User: How can a binder grip a site that combines a strand, short helical patches and a glycine-rich loop with few side chains to hold? The target is a cupin domain-containing protein from Streptomyces, and the binder is a nanobody.

Target: MHINKNDAPATVETPGYTGKWAELGDMHYAFETCADGYSMDDLLTAFPDRACPVEHWGYLFRGEVRVEYSDGSEEFLKAGDAFYIKPGHRPYMTAETELLQLTRVADHHHLVKTFTEAGLLGGGEPAQA

Starting nanobody: QVQLQESGGGLVQPGGSLRLSCAASGFTFSKNAMYWVRQAPEKGLEWVSTISADGTHTYYKESVKGRFTVSRDNAKNTLYLQMNSLKPEDAAQYYCATTIQNSDNNWRYYRGQGTQVTVSS

Predicted starting complex, target first:
């Protein structure tokens, strides 16, 4: 089972973010492009610690990311890094960044549901022409 | 079709105030979070503020907290940004924006033409 990012069944665009998403087995694959200065600060306020409560795996194709953890530690990712990001994190893009991020499907659905219920992720339809 | 039209920009002195408006049409405004973003010369697009669909949650870039207030009137399909204590670094083209779920598996970003904010002594 495989997919090219250009064939991903889902496309998500928000300010400073483009994601192409697919589910392969029990894993959500997100091919992401993020603007310099992108963060999830608005979305993560939907969680008690203002931190993402799920874990991620991935690979950084280009760019730079500073990851803050709720335990007070930090991690710095750069192009060419494979990564594991534990729960309780806040990412900050410090350059224009392109990455592949993997999340368990159940965890991904939890994130999207939480953001949607908080009114932070769009859910309306365009008016018919 | 989705239309977003900003207004209320202008020239203001440091410490002054402006109120931006964004008229929205072509989608269900009350079901979508709205964003303010800005772009200064030689800079990338910068997120400024988010307001939830029902207007009960507001979020701000750290550098504007306490100075800017986002609000919306869902009955008038209008988004607002009250900008107080303006600084030279706030000078930019300001855009309202939203992400709309067109159908299954597609969320598309829409942005208006923008309105210019200039801050000079």
């Amino acid at each position: 089972m495989h997919i090219n990012k250009n064939d991903a069944p889902a496309t998500v665009e928000t300010p400073g973010y483009t994601g192409k998403w697919a589910e392969l087995g029990d894993m959500h694959y997100a091919f992401e492009t993020c603007a310099d200065g992108y963060s999830m600060d608005d979305l993560l306020t939907a969680f008690p610690d203002r931190a993402c409560p799920v874990e991620h795996w991935g690979y950084l194709f280009r760019g730079e990311v500073r990851v803050e953890y709720s335990d007070g530690s930090e991690e710095f990712l750069k192009a060419g890094d494979a990564f594991y990001i534990k729960p309780g994190h806040r990412p900050y893009m410090t350059a224009e960044t392109e990455l592949l991020q993997l999340t368990r499907v159940a965890d991904h659905h939890h994130l999207v549901k939480t953001f949607t219920e908080a009114g932070l992720l769009g859910g309306g339809e365009p008016a018919q022409a | 079709q989705v239309q977003l039209q900003e207004s209320g920009g202008g020239l203001v002195q440091p410490g002054g105030s402006l109120r931006l408006s964004c008229a929205a049409s072509g989608f269900t405004f009350s079901k979508n979070a709205m964003y303010w973003v800005r772009q200064a010369p030689e800079k990338g697009l910068e997120w400024v503020s988010t307001i939830s669909a029902d207007g009960t949650h507001t979020y701000y870039k750290e550098s504007v907290k306490g100075r800017f207030t986002v609000s919306r009137d869902n009955a008038k399909n209008t988004l607002y940004l009250q900008m107080n204590s303006l600084k030279p670094e706030d000078a930019a083209q300001y855009y309202c924006a939203t992400t709309i779920q067109n159908s299954d598996n597609n969320w598309r970003y829409y942005r208006g033409q923008g309105t210019q904010v200039t801050v000079s002594s």

Advisor: Such a site offers backbone groups for hydrogen bonding and scattered nonpolar side chains for packing. The structures here, and every verdict on binding, come from computation rather than measurement. Numbering runs sequentially along each chain, not by an antibody scheme.

User: The binder's Trp107, in CDR3, pairs its backbone with target Thr11 and Glu13 and rests against Val12. What does Trp107Tyr do?

Advisor: Predicted binding is essentially unchanged, so the starting design stays. Tyrosine keeps those contacts and also reaches target Leu121, suggesting that either aromatic ring can serve here.

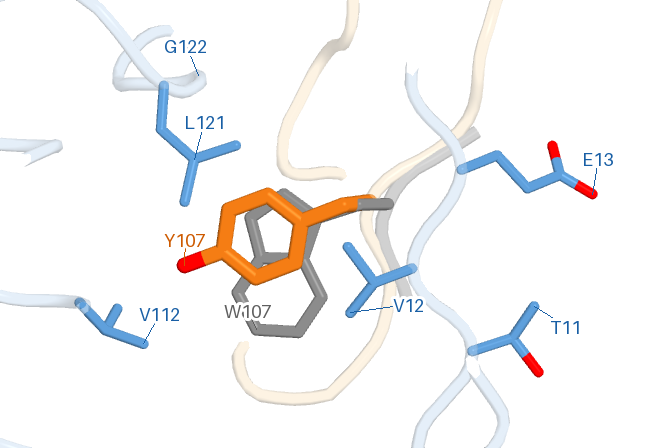
Trp107Tyr, with the old side chain gray, the new one orange, and target residues including Thr11, Val12, Glu13 and Leu121 blue. In every panel, a dashed line is a polar contact in that particular model; the description keeps to bonds found in a majority of the models.

User: What about Ser52Asn with Gln101Leu? Ser52 in CDR2 only grazes target Ala118 to Leu120, as Gln101 in CDR3 does Gly122 to Pro126.

Advisor: Predicted binding is improved, making this mutant the best design so far. Asn52 hydrogen-bonds to the backbone of target Ala118 and packs against Leu120, while Leu101 stays peripheral. The binder's Asn106 also takes over from Asn105 in bonding to target Thr11. The new amide at 52 is a plausible cause, though the substitutions arrive together.

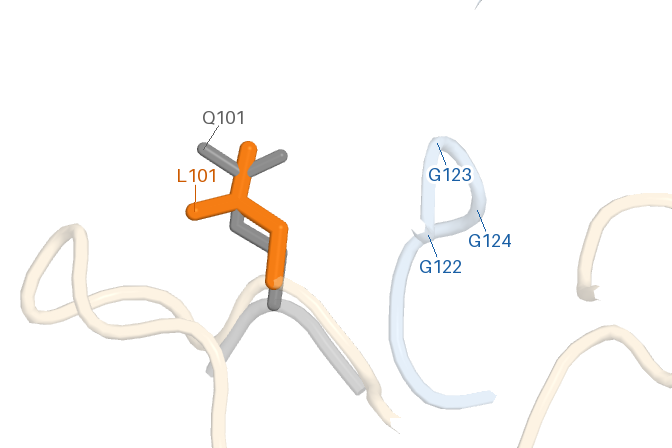
Gln101Leu beside target Gly122, Gly123 and Gly124.

User: Thr28 in CDR1 now just brushes target Glu125, and Asn52 holds Ala118 and Leu120. How does Thr28Tyr with Asn52Met fare?

Advisor: It greatly reduces predicted binding and is dropped. No reliable bound structure emerges. Methionine cannot make the amide's hydrogen bond, but the bulky tyrosine could also be responsible.

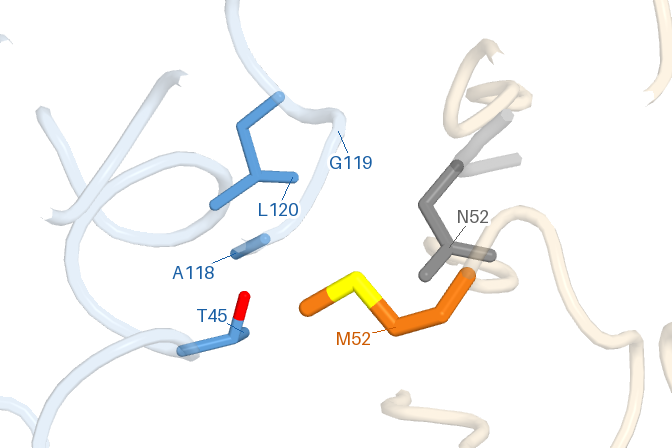
Asn52Met near target Thr45, Ala118, Gly119 and Leu120.

User: And Phe27Leu? That CDR1 ring lightly touches target Glu125, Pro126 and Ala127.

Advisor: Predicted binding is reduced, so Phe27 stays. Leucine retains only a faint contact with Glu125. Such marginal contacts explain little; the ring may instead support the shape of CDR1.

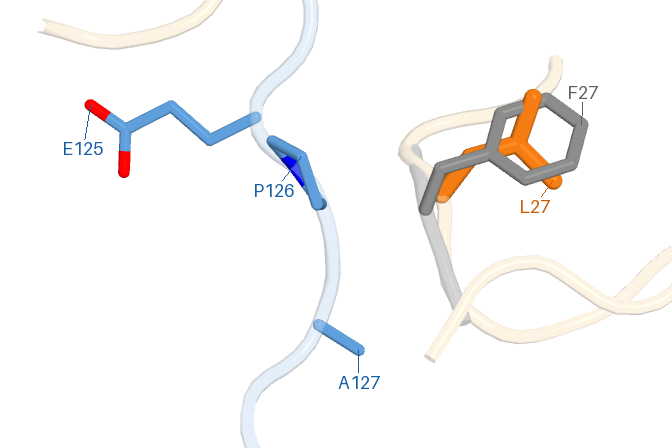
Phe27Leu beside target Glu125, Pro126 and Ala127.

User: Besides pairing with the strand, Trp107 now lies against target Val12, Trp21, Val112, Leu121 and Gly122, and bonds to the Gly122 backbone. What happens with Trp107Ser?

Advisor: The mutant is rejected, with predicted binding sharply reduced and no dependable placement on the target. Serine has the same backbone groups but is probably too small and polar to cover this nonpolar patch.

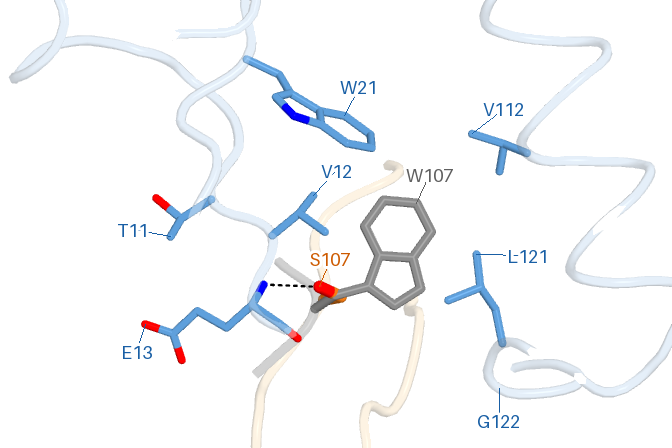
Trp107Ser among target residues including Val12, Trp21, Val112 and Leu121.

User: Suppose that same tryptophan undergoes Trp107Tyr, together with Ile100Val. Ile100 in CDR3 leans on target Pro126.

Advisor: Predicted binding is improved, and both substitutions carry forward. Val100 only skims target Ala127, while Tyr107 keeps the strand pairing and packs against Val12 and Leu121. The binder's Lys31 and Asn32 gain contacts with target Gly123. Its Tyr59 moves a hydrogen bond from target Thr45 to Asp41 and leaves Leu120, and its Val37 leaves target Pro15. Smaller side chains may let the target's loop settle against CDR1, but neither substitution can be credited alone.

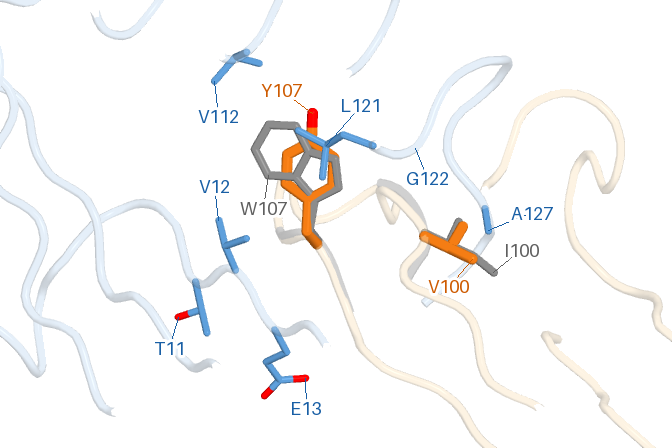
Trp107Tyr and Ile100Val, with target residues including Val12, Leu121 and Ala127.

User: What does Tyr107Asp do, replacing the ring that covers target Val12 and Leu121?

Advisor: Predicted binding is greatly reduced, and Tyr107 remains. The complex cannot be modelled with confidence. Burying a carboxylate among nonpolar groups is costly and, like serine, aspartate probably leaves the patch uncovered.

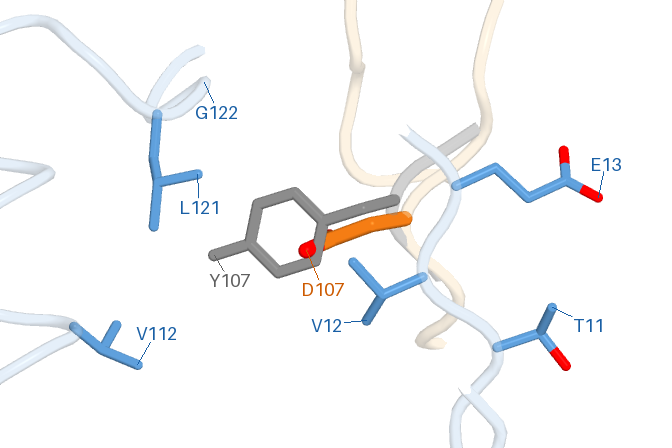
Tyr107Asp near target Val12, Glu13, Val112 and Leu121.

User: Tyr35 in CDR1 sits against target Pro15, and Ser103 in CDR3 shares a backbone hydrogen bond with Ala127. What about Tyr35Phe with Ser103Val?

Advisor: This leaves predicted binding about unchanged, so neither is adopted. Phe35 still meets Pro15, suggesting that the hydroxyl is dispensable. Val103 keeps the backbone bond and adds packing against target Pro126 and Gln128, with no evident net benefit.

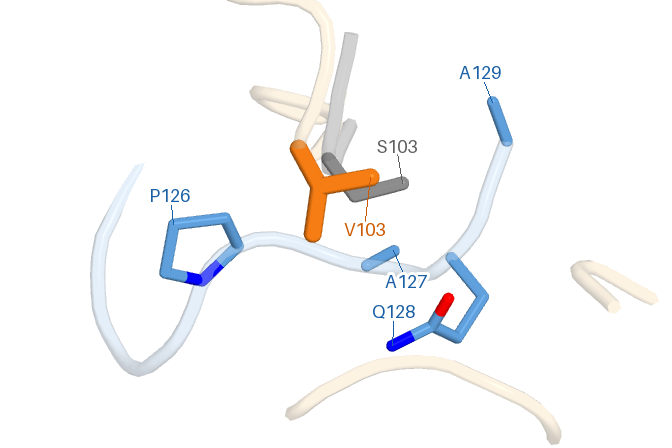
Ser103Val beside target Pro126, Ala127, Gln128 and Ala129.

User: How about Val100Gly with Arg108His? These CDR3 residues make only glancing contact, with target Ala127 and Glu13 respectively.

Advisor: Predicted binding is strongly reduced, with no trustworthy complex, and the pair is discarded. The old contacts don't explain this. Glycine might loosen CDR3, or losing arginine might weaken attraction to this acidic target.

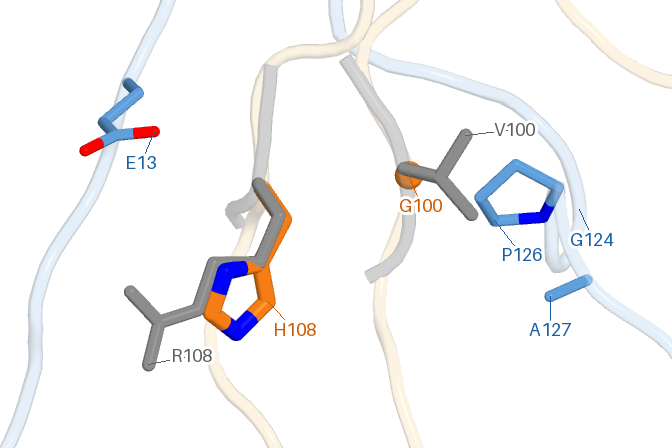
Val100Gly and Arg108His with target Glu13, Gly124, Pro126 and Ala127.

User: Lys31 in CDR1 pairs its backbone with target Gly123 and lies along Gly123 and Gly124, while Tyr35 meets Pro15. What follows from Lys31Arg with Tyr35His?

Advisor: Predicted binding is much reduced, so both are left behind. Arg31 keeps Gly124 but loses Gly123, and the binder's Leu101 loses a backbone bond to target Ala127. His35 still touches Pro15. Either a looser hold on the loop or a more polar ring against proline could be the cause.

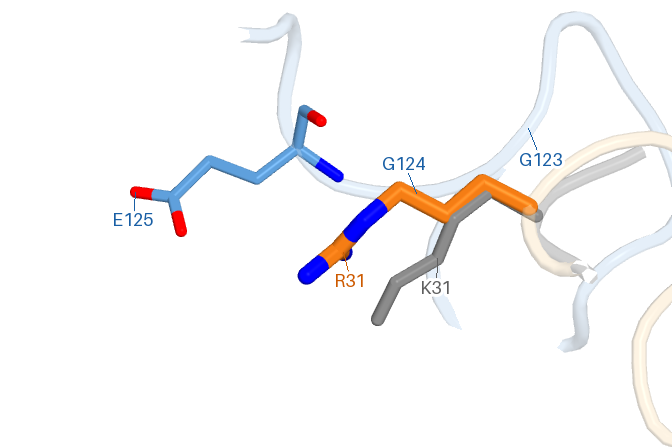
Lys31Arg beside target Gly123, Gly124 and Glu125.

User: What about Asn52Met with Thr99His? Asn52 holds target Ala118 and Leu120, and Thr99 in CDR3 bonds to the Glu13 backbone and touches Thr14.

Advisor: The pair greatly reduces predicted binding and is not kept. No convincing bound arrangement appears. Each substitution replaces a small hydrogen-bonding side chain with a larger one, so either could disrupt the fit.

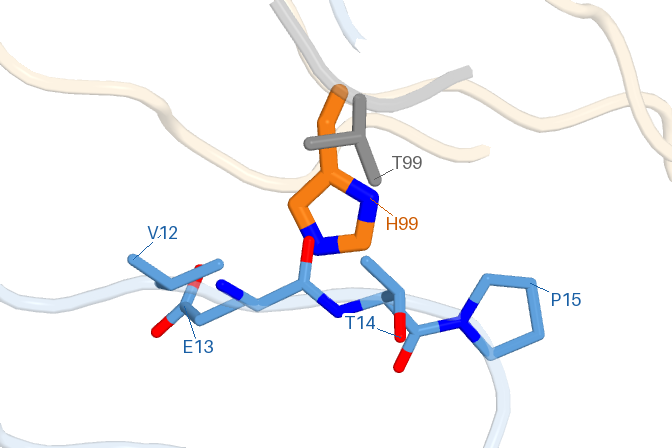
Thr99His, laid onto the earlier design's pose, near target Val12, Glu13, Thr14 and Pro15.

User: And Asn52Thr alone, at that same contact with target Ala118 and Leu120?

Advisor: Predicted binding is sharply reduced, and Asn52 stays. Threonine packs against target Gly119 and Leu120 but loses the bond to Ala118. Its shorter side chain probably cannot reach, which points to the amide's bond as important.

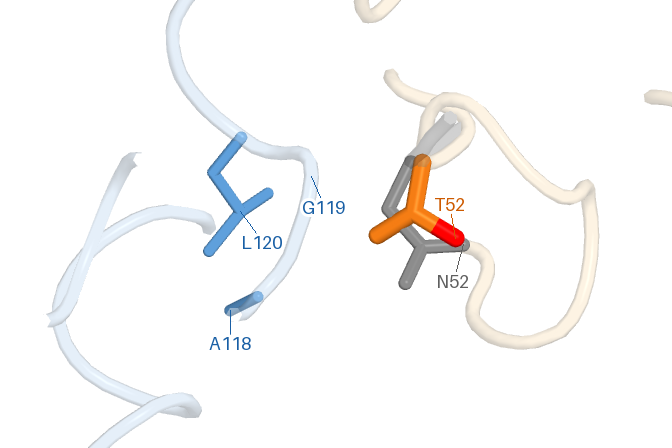
Asn52Thr beside target Ala118, Gly119 and Leu120.

User: Tyr109 in CDR3 bonds through its backbone to target Glu13 and lies across Glu13, Thr14 and Pro15. What does Tyr109Leu do?

Advisor: It improves predicted binding and becomes the best design so far. Leucine keeps all those contacts, and the binder's framework Val37 regains target Pro15. A more compact nonpolar side chain may let the proline nestle closer.

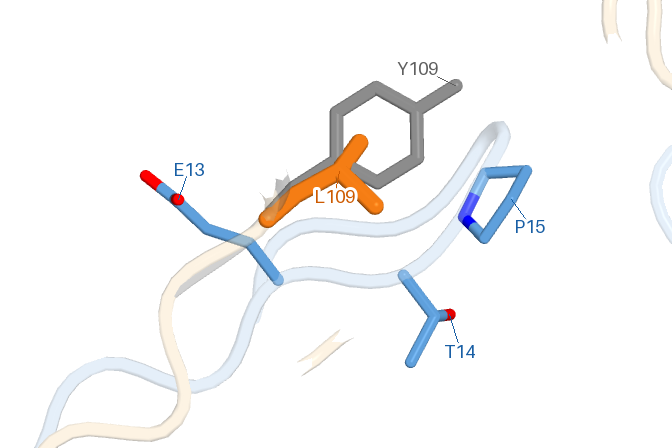
Tyr109Leu against target Glu13, Thr14 and Pro15.

User: Ala33 in CDR1 touches target Leu120, and Leu109 covers Glu13 to Pro15. How does Ala33Pro with Leu109Tyr fare?

Advisor: Predicted binding is reduced, so Ala33 and Leu109 remain. Pro33 adds target Gly119 and Leu121, and Tyr109 keeps leucine's contacts, but the binder's Trp47 loses target Pro15. Undoing the favorable leucine substitution may be explanation enough, leaving proline's own effect uncertain.

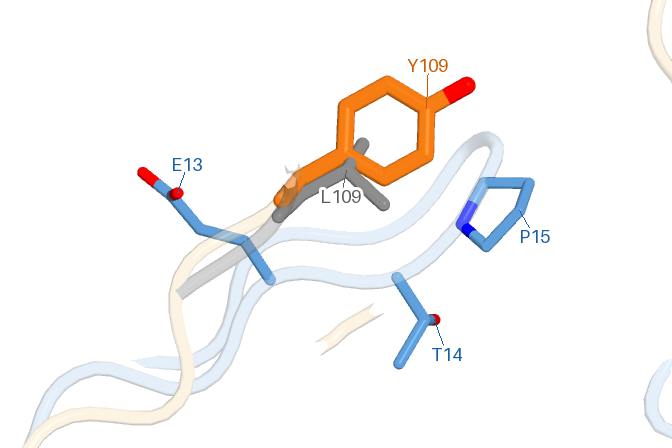
Leu109Tyr against target Glu13, Thr14 and Pro15.

User: What about Ser103Phe with Arg108Gly? Ser103 now just grazes target Pro126, as Arg108 does Glu13.

Advisor: Predicted binding is greatly reduced, and the mutant, which has no reliable pose, is set aside. The contacts offer no clear reason. Both mutants that remove Arg108 fare badly, hinting at a role in loop shape or charge, but each carries another substitution.

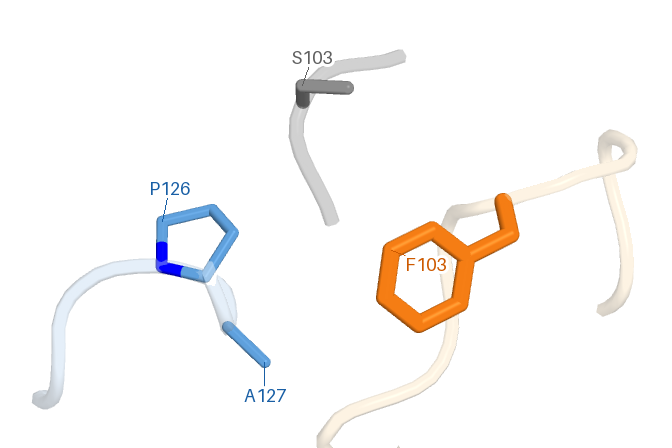
Ser103Phe, laid onto the earlier design's pose, near target Pro126 and Ala127.

User: Which design is best overall?

Advisor: The one carrying Ser52Asn, Ile100Val, Gln101Leu, Trp107Tyr and Tyr109Leu. Its predicted binding is greatly improved over the start, and its interface is modelled with confidence.

Final nanobody: QVQLQESGGGLVQPGGSLRLSCAASGFTFSKNAMYWVRQAPEKGLEWVSTINADGTHTYYKESVKGRFTVSRDNAKNTLYLQMNSLKPEDAAQYYCATTVLNSDNNYRLYRGQGTQVTVSS

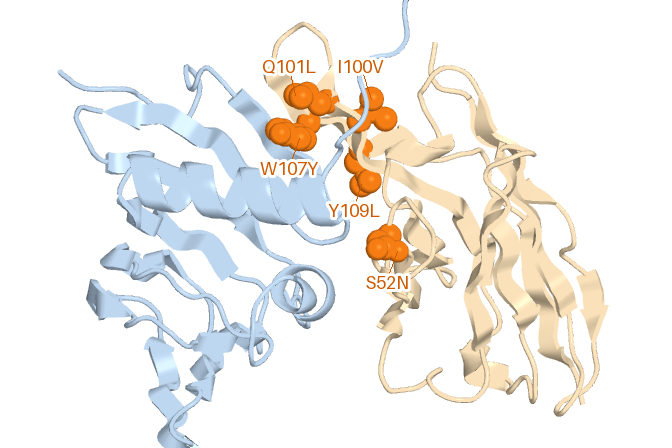
The final complex, with the target pale blue, the binder pale orange and the side chains that differ from the start as orange spheres.

User: So what does this target want from a binder?

Advisor: The predictions favor a CDR3 that hydrogen-bonds along the target's Thr11 to Glu13 through binder positions 99, 106, 107 and 109. Position 107 does best with an aromatic ring over target Val12 and Leu121. At 109 leucine is preferred to tyrosine, joining the binder's Tyr35, Val37 and Trp47 around target Pro15.

In CDR2 they favor asparagine at 52, reaching the backbone of target Ala118, while the binder's Thr50 and Tyr59 bond to target Asp42 and Thr45. In CDR1, Lys31 holds the glycine-rich loop and Ala33 meets target Leu120.

They disfavor serine or aspartate at 107, losing the amide at 52, and trading Phe27 for leucine. Less certainly, because the substitutions come in pairs, they argue against new glycines in CDR3, histidine at 35 or 99, and removing Arg108. A residue with little target contact is not necessarily free to change.